Biochemist: The target is a bacterial NAD-dependent protein deacylase.

Target sequence: MDSATVAIGERLKRARSVVVLTGAGVSAESGIPTFRGPEGLWQQYKPEDLATPEAFQRDPTLVWQWYDWRRQKIAQASPNPAHHALVQIERIVPEFTLVTQNIDGLHGLAGSQRLIELHGCIWRVRCQAERTVRENREVPLPIIPPRCGCGSLLRPDVVWFGEPLSVETQVQAFATVESADVFLTVGTSALVQPAASLPILARERGAFVVEINPTSTPITPFVDSYLQGQAGILLPQVLSILTMG

Starting minibinder sequence: RSPYYEYLEEVLEKLGELYLERARTRGRSLERVKDFLSRWYIEEYRDERGRTHYILKNGDDVMFDFVAN

The two are predicted to dock like this:
């Protein structure tokens, strides 16, 4: 076992407060395509073409067909060993917060409890008139575009390009790093704010910052430790050290 | 005031409330918490293309950059 992996596990044993940030790389290990490069009908679109308020206003049927397709793909996926390892780490560490860029709901499905979904969740829908949010797990959607009982159009309860996070979500994301002893950034490109700033802020506040990713990113020079590889292999190894006496 | 500026002000207000509450309940130094909070600020500037930026910063680090058209 790599000495860096052992060192990270030993730090987690001593940590009082751990924050983990996950991105698309963790979802990709469950077989969920990242934003770039889906095959078939949707191959011709970039996420920027569909995941915007403007695209939804222009063609809500097209955007919902895309989300319906994504819902079907995600419904076929299961949590992977990275998701399960994070659930177990949460149960061991005194204070634990999981912050995810992913909208697939797989962390919640795996049993993560202290979870901040930065960009919302594909399994929730929001009424544009009433602003109410409801869970919807229907696959496929019986009517596209789906409508609220009030007659208004529903939208996915997710954050699109050009939209801010809710104030509450933004505040909780920044607040969580204030007292972190160890910060793990896992499977993220480090390109999208505010997630890209969280490891930097945590390190400035004195956290030991670890990156777990198959390739280096713009933040790799700034972290305290970089584990190159898949989260589904490396996180269970870290967990095994943490569970050793 | 721009809606983007108001959003960032609300974020900072609520962040401050939460950090101070956590300092009291978790035994963190109030001095250190207040120092950390004092480093957050909002900048507004117009770029060469005429777009207005609303930047949330902590010290020299850019935490968020809203670009308004």
């Amino acid at each position: 076992m790599d000495s860096a992996t052992v060192a990270i596990g030993e730090r987690l044993k001593r940590a009082r407060s751990v924050v983990v940030l996950t991105g698309a790389g963790v979802s990709a290990e469950s077989g969920i395509p990242t934003f770039r490069g889906p095959e078939g009908l949707w191959q011709q679109y970039k996420p920027e073409d569909l995941a915007t308020p403007e695209a939804f206003q222009r063609d809500p049927t097209l955007v919902w067909q895309w989300y319906d397709w994504r819902r079907q793909k995600i419904a076929q996926a299961s949590p992977n060993p990275a998701h399960h390892a994070l659930v177990q780490i949460e149960r061991i560490v005194p204070e634990f917060t999981l912050v995810t860029q992913n909208i697939d709901g797989l962390h919640g499905l795996a049993g993560s409890q202290r979870l901040i979904e930065l960009h919302g969740c594909i399994w929730r829908v929001r009424c544009q008139a009433e602003r109410t949010v409801r869970e919807n797990r229907e696959v496929p959607l019986p009517i596209i575009p789906p409508r609220c009982g009030c007659g208004s159009l529903l939208r996915p309860d997710v954050v699109w390009f050009g939209e801010p996070l809710s104030v509450e979500t933004q505040v909780q994301a920044f607040a969580t790093v204030e007292s972190a002893d160890v910060f793990l950034t896992v499977g993220t490109s480090a390109l999208v704010q505010p997630a890209a700033s969280l490891p930097i802020l945590a390190r400035e506040r004195g956290a030991f910052v670890v990156e777990i990713n198959p390739t280096s990113t713009p933040i790799t020079p700034f972290v305290d430790s970089y584990l190159q590889g898949q989260a589904g292999i490396l996180l269970p190894q870290v967990l095994s050290i943490l569970t050793m006496g | 005031r721009s809606p983007y500026y108001e959003y960032l002000e609300e974020v900072l207000e609520k962040l401050g409330e939460l950090y101070l509450e956590r300092a009291r309940t978790r035994g963190r130094s109030l001095e250190r918490v207040k120092d950390f909070l004092s480093r957050w600020y909002i900048e507004e500037y117009r770029d060469e293309r005429g777009r207005t930026h609303y930047i949330l910063k902590n010290g020299d680090d850019v935490m968020f950059d809203f670009v308004a058209n």

Structural biologist: All structures here, and all verdicts on whether binding improves, weakens or holds, are computed rather than measured.

Biochemist: What happens on changing the binder's aspartate 61 to isoleucine?

Structural biologist: Predicted affinity is far lower. Asp61, on strand 3, lies against the target's Ile200, near the like-charged Glu204. Isoleucine might seem a better neighbor, but the variant has no reliable pose to explain the loss.

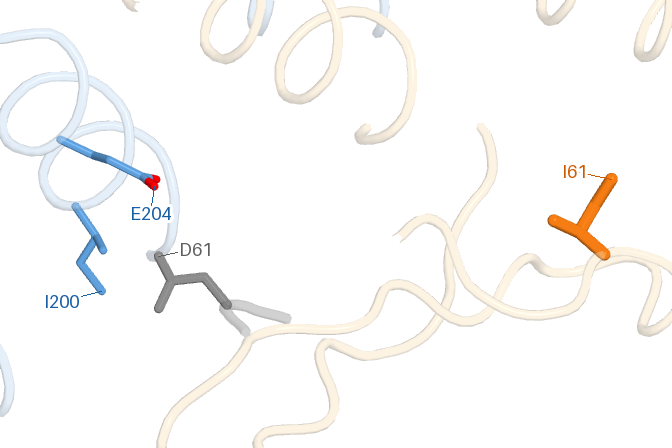
Aspartate 61 to isoleucine on the earlier pose, with the old side chain gray, the new one orange, and target Ile200 and Glu204 blue. The close-ups each come from a single predicted structure, whose polar contacts are dashed; a bond that most other predictions lack is treated as absent in the text.

Biochemist: And phenylalanine 64 to glutamine?

Structural biologist: It ranks lower. Phe64, on strand 3, rests against target Gln193 and Pro194. The variant's placement is uncertain, but a polar amide may replace that nonpolar surface poorly.

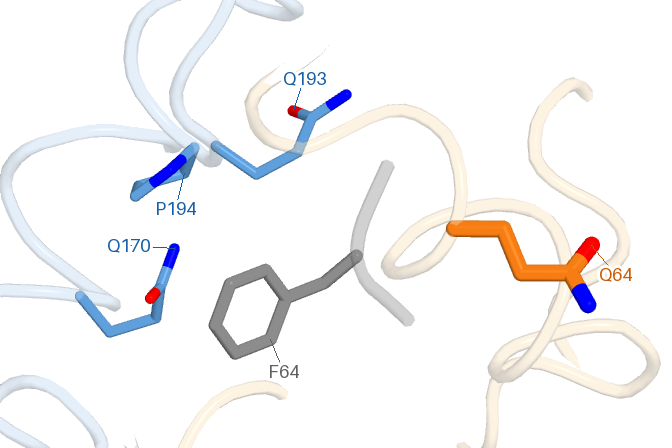
Phenylalanine 64 to glutamine on the earlier pose, with target Gln170, Gln193 and Pro194.

Biochemist: What about leucine 15 to isoleucine with arginine 22 to leucine?

Structural biologist: The calculation disfavors the pair. On helix 1, Leu15 meets target Phe174 and Ala175, while Arg22 hydrogen-bonds to the Ala175 backbone. A leucine side chain cannot make that bond, though without a dependable pose neither replacement can be singled out.

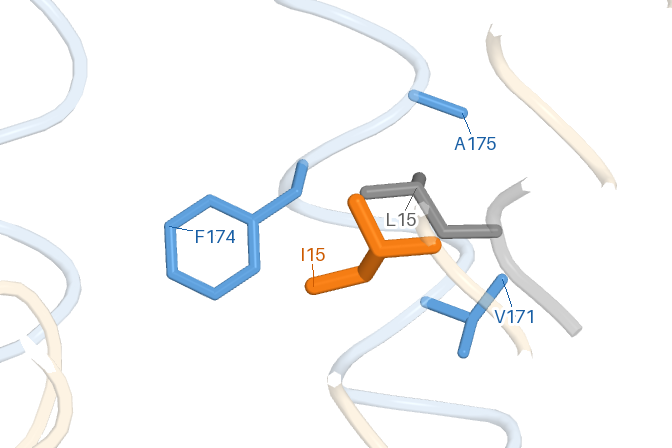
Leucine 15 to isoleucine, with target Val171, Phe174 and Ala175.

Biochemist: Asparagine 58 to tryptophan?

Structural biologist: That is predicted to destabilize the complex. Asn58, on strand 2, only grazes target Leu201 and Glu204. The double ring may fit badly, but its position is unresolved.

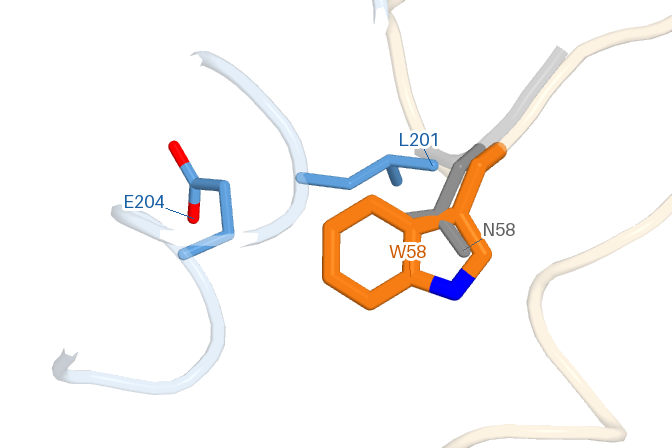
Asparagine 58 to tryptophan, with target Leu201 and Glu204.

Biochemist: How do arginine 26 to asparagine and valine 62 to tyrosine fare together?

Structural biologist: They rank far lower. Arg26, on helix 1, has no persistent target contact, and Val62, on strand 3, just brushes target Gln193 and Ser197. These sparse contacts don't explain the drop, and no trustworthy pose emerges.

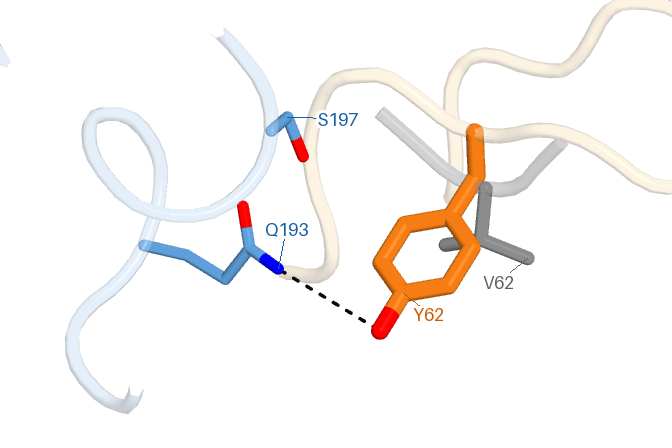
Valine 62 to tyrosine, with target Gln193 and Ser197.

Biochemist: Valine 33 to alanine with phenylalanine 64 to isoleucine?

Structural biologist: Predicted affinity is much higher, and this becomes the parent sequence. Position 33, on helix 2, has no steady target contact either way. Ile64 trades target Gln193 and Pro194 for Gln170 and Phe174, where a compact hydrophobic side chain may sit better, although the replacements aren't tested separately. Binder Asn58 also gains contact with target Leu201, while binder Tyr19 and Phe36 lose some contacts.

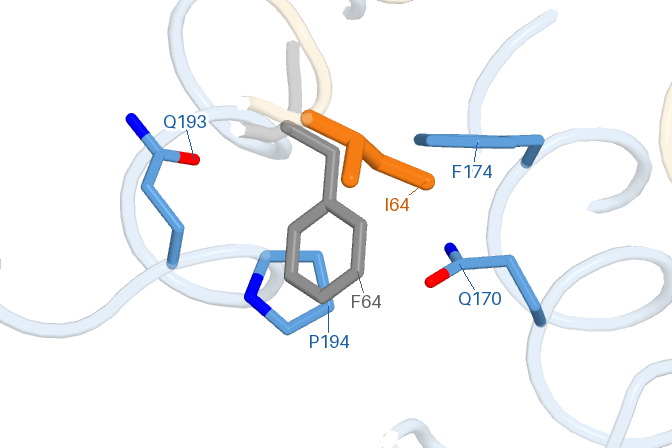
Phenylalanine 64 to isoleucine, with target Gln170, Phe174, Gln193 and Pro194.

Biochemist: What of phenylalanine 36 to arginine plus isoleucine 64 to arginine?

Structural biologist: The calculation strongly disfavors them. Phe36, on helix 2, lies against target Glu178, and Ile64 against target Gln170 and Phe174. Burying charge in their place could be costly, but the variant cannot be placed reliably.

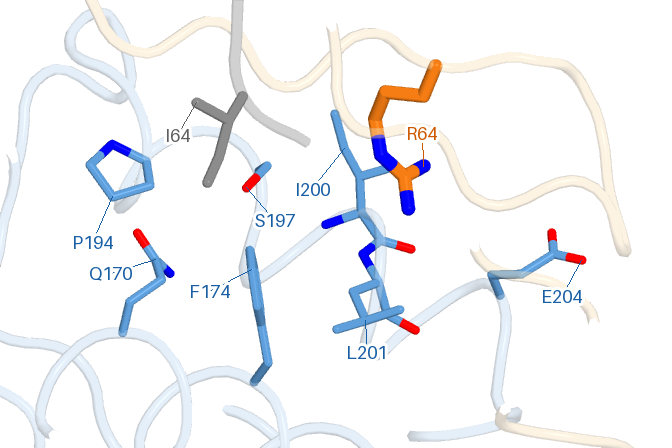
Isoleucine 64 to arginine on the earlier pose, with target residues including Gln170, Phe174 and Ser197.

Biochemist: Leucine 56 to phenylalanine with phenylalanine 66 to isoleucine?

Structural biologist: This variant ranks far below the parent sequence. Leu56, on strand 2, lightly touches target Phe174, and Phe66, on strand 3, leans on target Pro164. Crowding at 56 or losing the ring against proline might matter; the bound arrangement is too uncertain to tell.

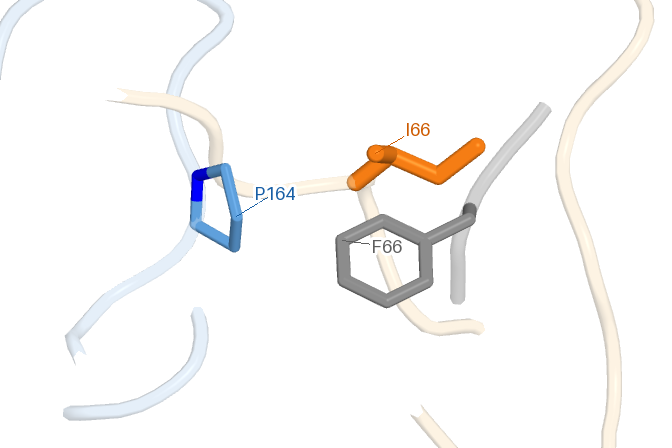
Phenylalanine 66 to isoleucine on the earlier pose, with target Pro164.

Biochemist: And aspartate 61 to isoleucine in this parent sequence?

Structural biologist: Predicted affinity is again far lower. Asp61 still sits by target Ile200 and Glu204, and the variant again lacks a clear pose. Perhaps this position needs a polar group facing water.

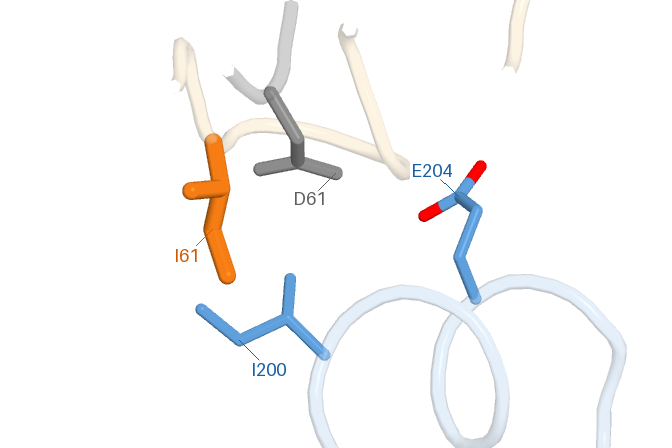
Aspartate 61 to isoleucine on the earlier pose, with target Ile200 and Glu204.

Biochemist: What does valine 62 to tyrosine do alone?

Structural biologist: It is predicted to destabilize the complex greatly. Where valine makes only glancing contact, Tyr62 gains a backbone hydrogen bond to target Ser197, and binder Arg28 pairs with target Glu178. However, binder Val11 loses target Phe174, which may outweigh those gains.

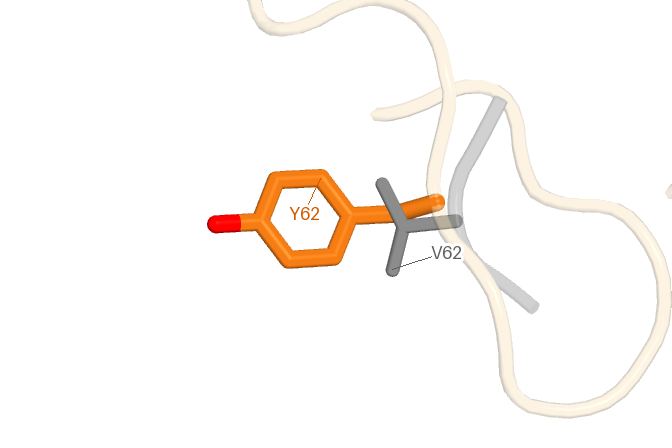
Valine 62 to tyrosine, with no target residue close enough to draw.

Biochemist: Tyrosine 7 to glutamine?

Structural biologist: It ranks much lower. Tyr7, on helix 1, covers target Pro164, Leu165 and Val167 and hydrogen-bonds to the Leu165 backbone. Glutamine keeps only Val167, and other helix 1 contacts are lost, suggesting that the ring anchors this end of the helix.

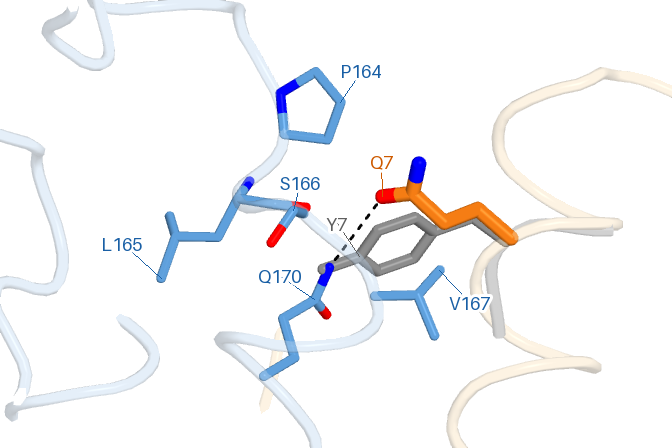
Tyrosine 7 to glutamine, with target residues including Pro164, Leu165 and Val167.

Biochemist: How about valine 11 to asparagine?

Structural biologist: The calculation heavily disfavors it. Val11, on helix 1, nestles among target Val167, Gln170, Val171 and Phe174. No convincing pose results, but this largely nonpolar patch probably compensates an amide poorly for losing water.

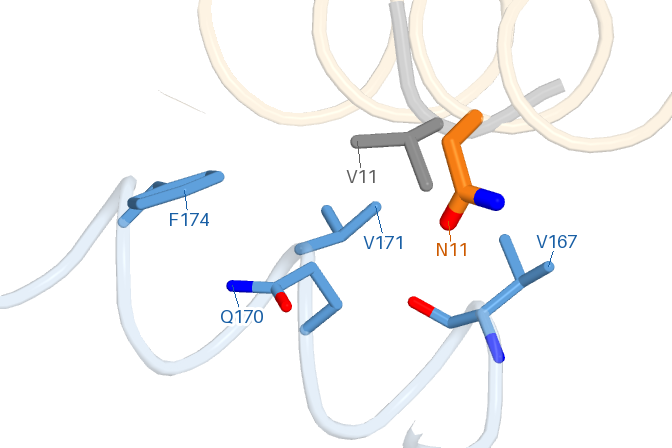
Valine 11 to asparagine on the earlier pose, with target Val167, Gln170, Val171 and Phe174.

Biochemist: Asparagine 58 to tyrosine?

Structural biologist: This is predicted to stabilize the complex, and it joins the parent sequence. Asn58 contacts only target Leu201; tyrosine also reaches Glu204 and Arg205, hydrogen-bonding to the latter. A single ring with a hydroxyl may suit this partly charged site better than tryptophan, though that variant has a different parent. Elsewhere, binder Tyr19 and Arg32 gain hydrogen bonds to target Glu178, while some helix 1 contacts disappear.

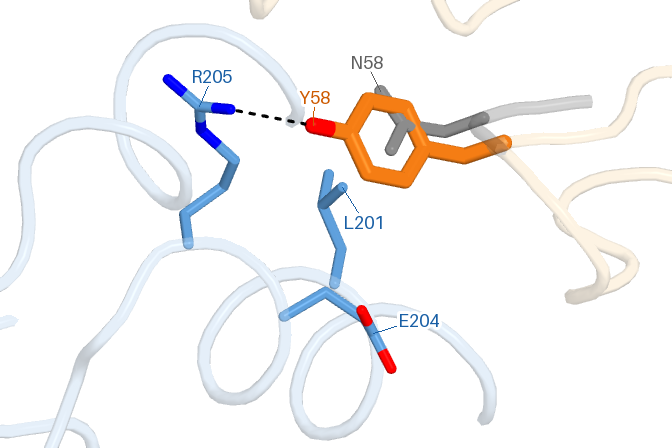
Asparagine 58 to tyrosine, with target Leu201, Glu204 and Arg205.

Biochemist: What about aspartate 61 to lysine?

Structural biologist: Predicted affinity is essentially unchanged, so aspartate stays. Lysine keeps the contact with target Ile200 and lies against Glu204, removing the like-charge pairing without evident benefit. Given the isoleucine variants, polarity seems to matter more than the sign of the charge.

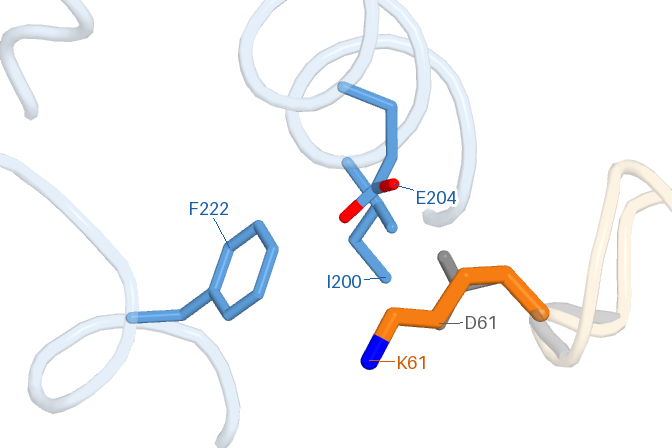
Aspartate 61 to lysine, with target Ile200, Glu204 and Phe222.

Biochemist: Methionine 63 to tyrosine?

Structural biologist: The variant ranks lower. On strand 3, both side chains meet target Phe174, Ser197 and Leu201. But binder Tyr58 loses its packing against target Glu204 and Arg205, and binder Asp61 loses target Ile200, so the rigid ring may displace its neighbors.

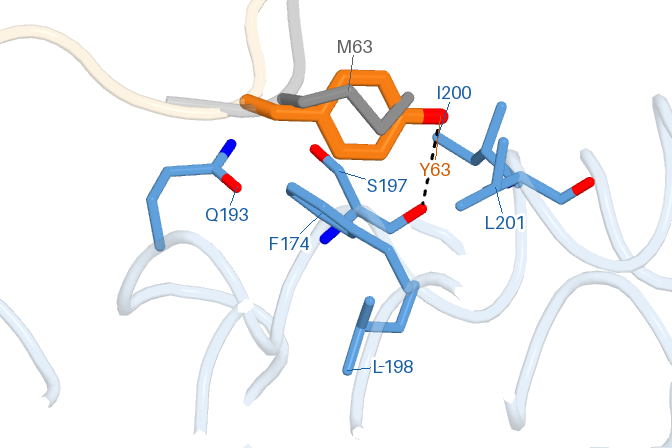
Methionine 63 to tyrosine, with target residues including Phe174, Ser197 and Leu201.

Biochemist: And tyrosine 19 to valine?

Structural biologist: The calculation favors it, and it is carried forward. Val19, on helix 1, still touches target Ala175 and Glu178, though the hydrogen bond to Glu178 goes. Binder Val11 and Leu18 gain contact with target Val171, and Leu18 with Ala175 too. The smaller side chain may let the helix settle closer.

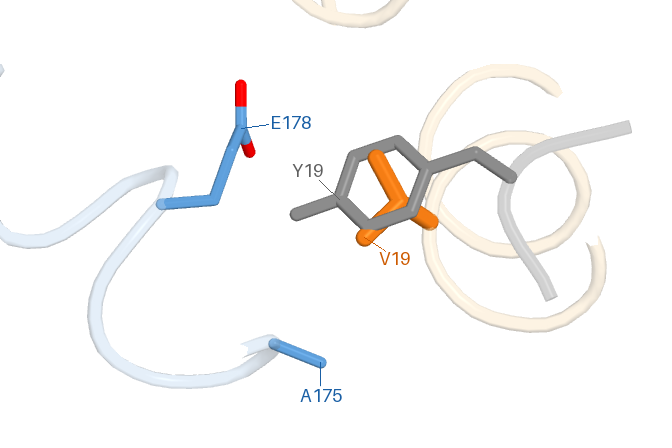
Tyrosine 19 to valine, with target Ala175 and Glu178.

Biochemist: Valine 11 to asparagine with leucine 15 to tryptophan?

Structural biologist: Predicted affinity is far lower. Asn11 retains only target Val167, both positions lose target Phe174, and binder Tyr7 lets go of target Pro164 and Leu165. Asparagine alone is already strongly disfavored, so tryptophan's share is unclear.

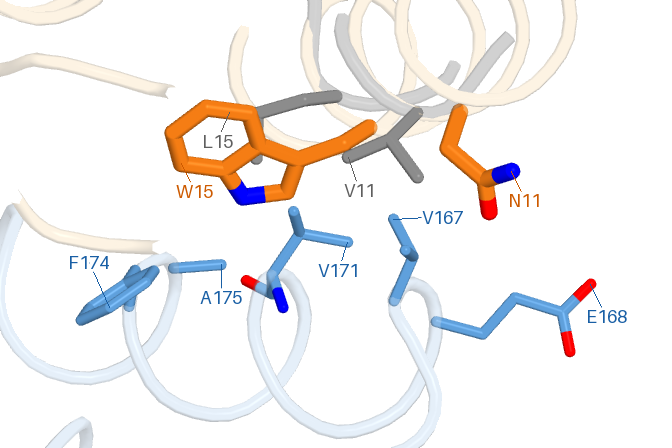
Valine 11 to asparagine and leucine 15 to tryptophan, with the old binder laid onto the new pose near target Val167, Val171, Phe174 and Ala175.

Biochemist: Aspartate 35 to tyrosine with methionine 63 to glutamine?

Structural biologist: Together they are predicted to destabilize the complex. On helix 2, Tyr35 forfeits aspartate's salt bridge to target Arg205. Gln63 leaves target Phe174, Ser197 and Leu201 and merely skims Gln193. Either loss could be responsible.

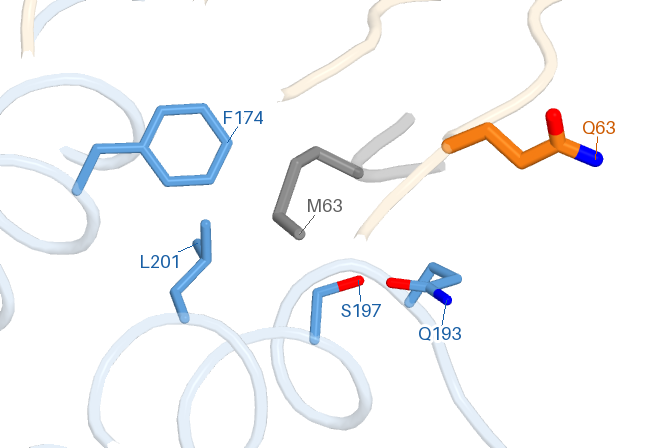
Methionine 63 to glutamine, with target Phe174, Gln193, Ser197 and Leu201.

Biochemist: Which sequence ranks highest overall?

Structural biologist: The one combining tyrosine 19 to valine, valine 33 to alanine, asparagine 58 to tyrosine and phenylalanine 64 to isoleucine. It ranks far above the start, with a confidently predicted interface.

Its sequence: RSPYYEYLEEVLEKLGELVLERARTRGRSLERAKDFLSRWYIEEYRDERGRTHYILKYGDDVMIDFVAN

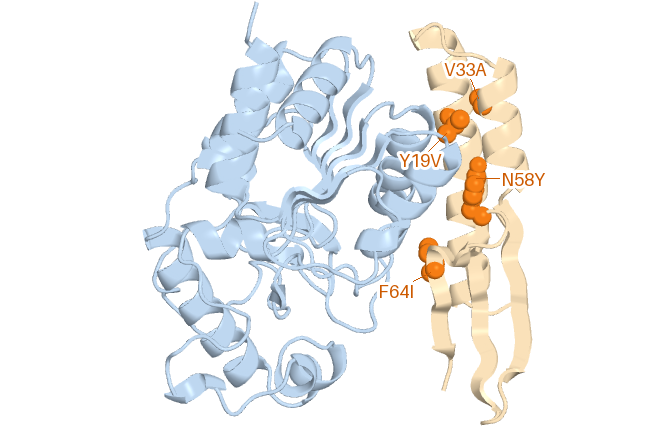
The whole final complex, with the target pale blue, the binder pale orange, and side chains that differ from the start as orange spheres.

Biochemist: So what does this target want from a binder?

Structural biologist: The predictions favor nonpolar side chains of modest size around target Val171, Phe174, Ala175 and Leu201, supplied by binder Val11, Leu15, Val19, Met63 and Ile64 and flanked by Phe36 and Trp40. At one edge they favor binder Tyr7 and Phe66 against the target's Pro164 loop. At the other, binder Tyr58 and Asp35 engage target Arg205, and position 61 accepts either aspartate or lysine.

They disfavor polar replacements at binder positions 11 and 64, glutamine at 7, isoleucine at 61, tryptophan at 58, and tyrosine at 62 or 63. An added hydrogen bond seems a poor trade when it disturbs the packing around target Phe174.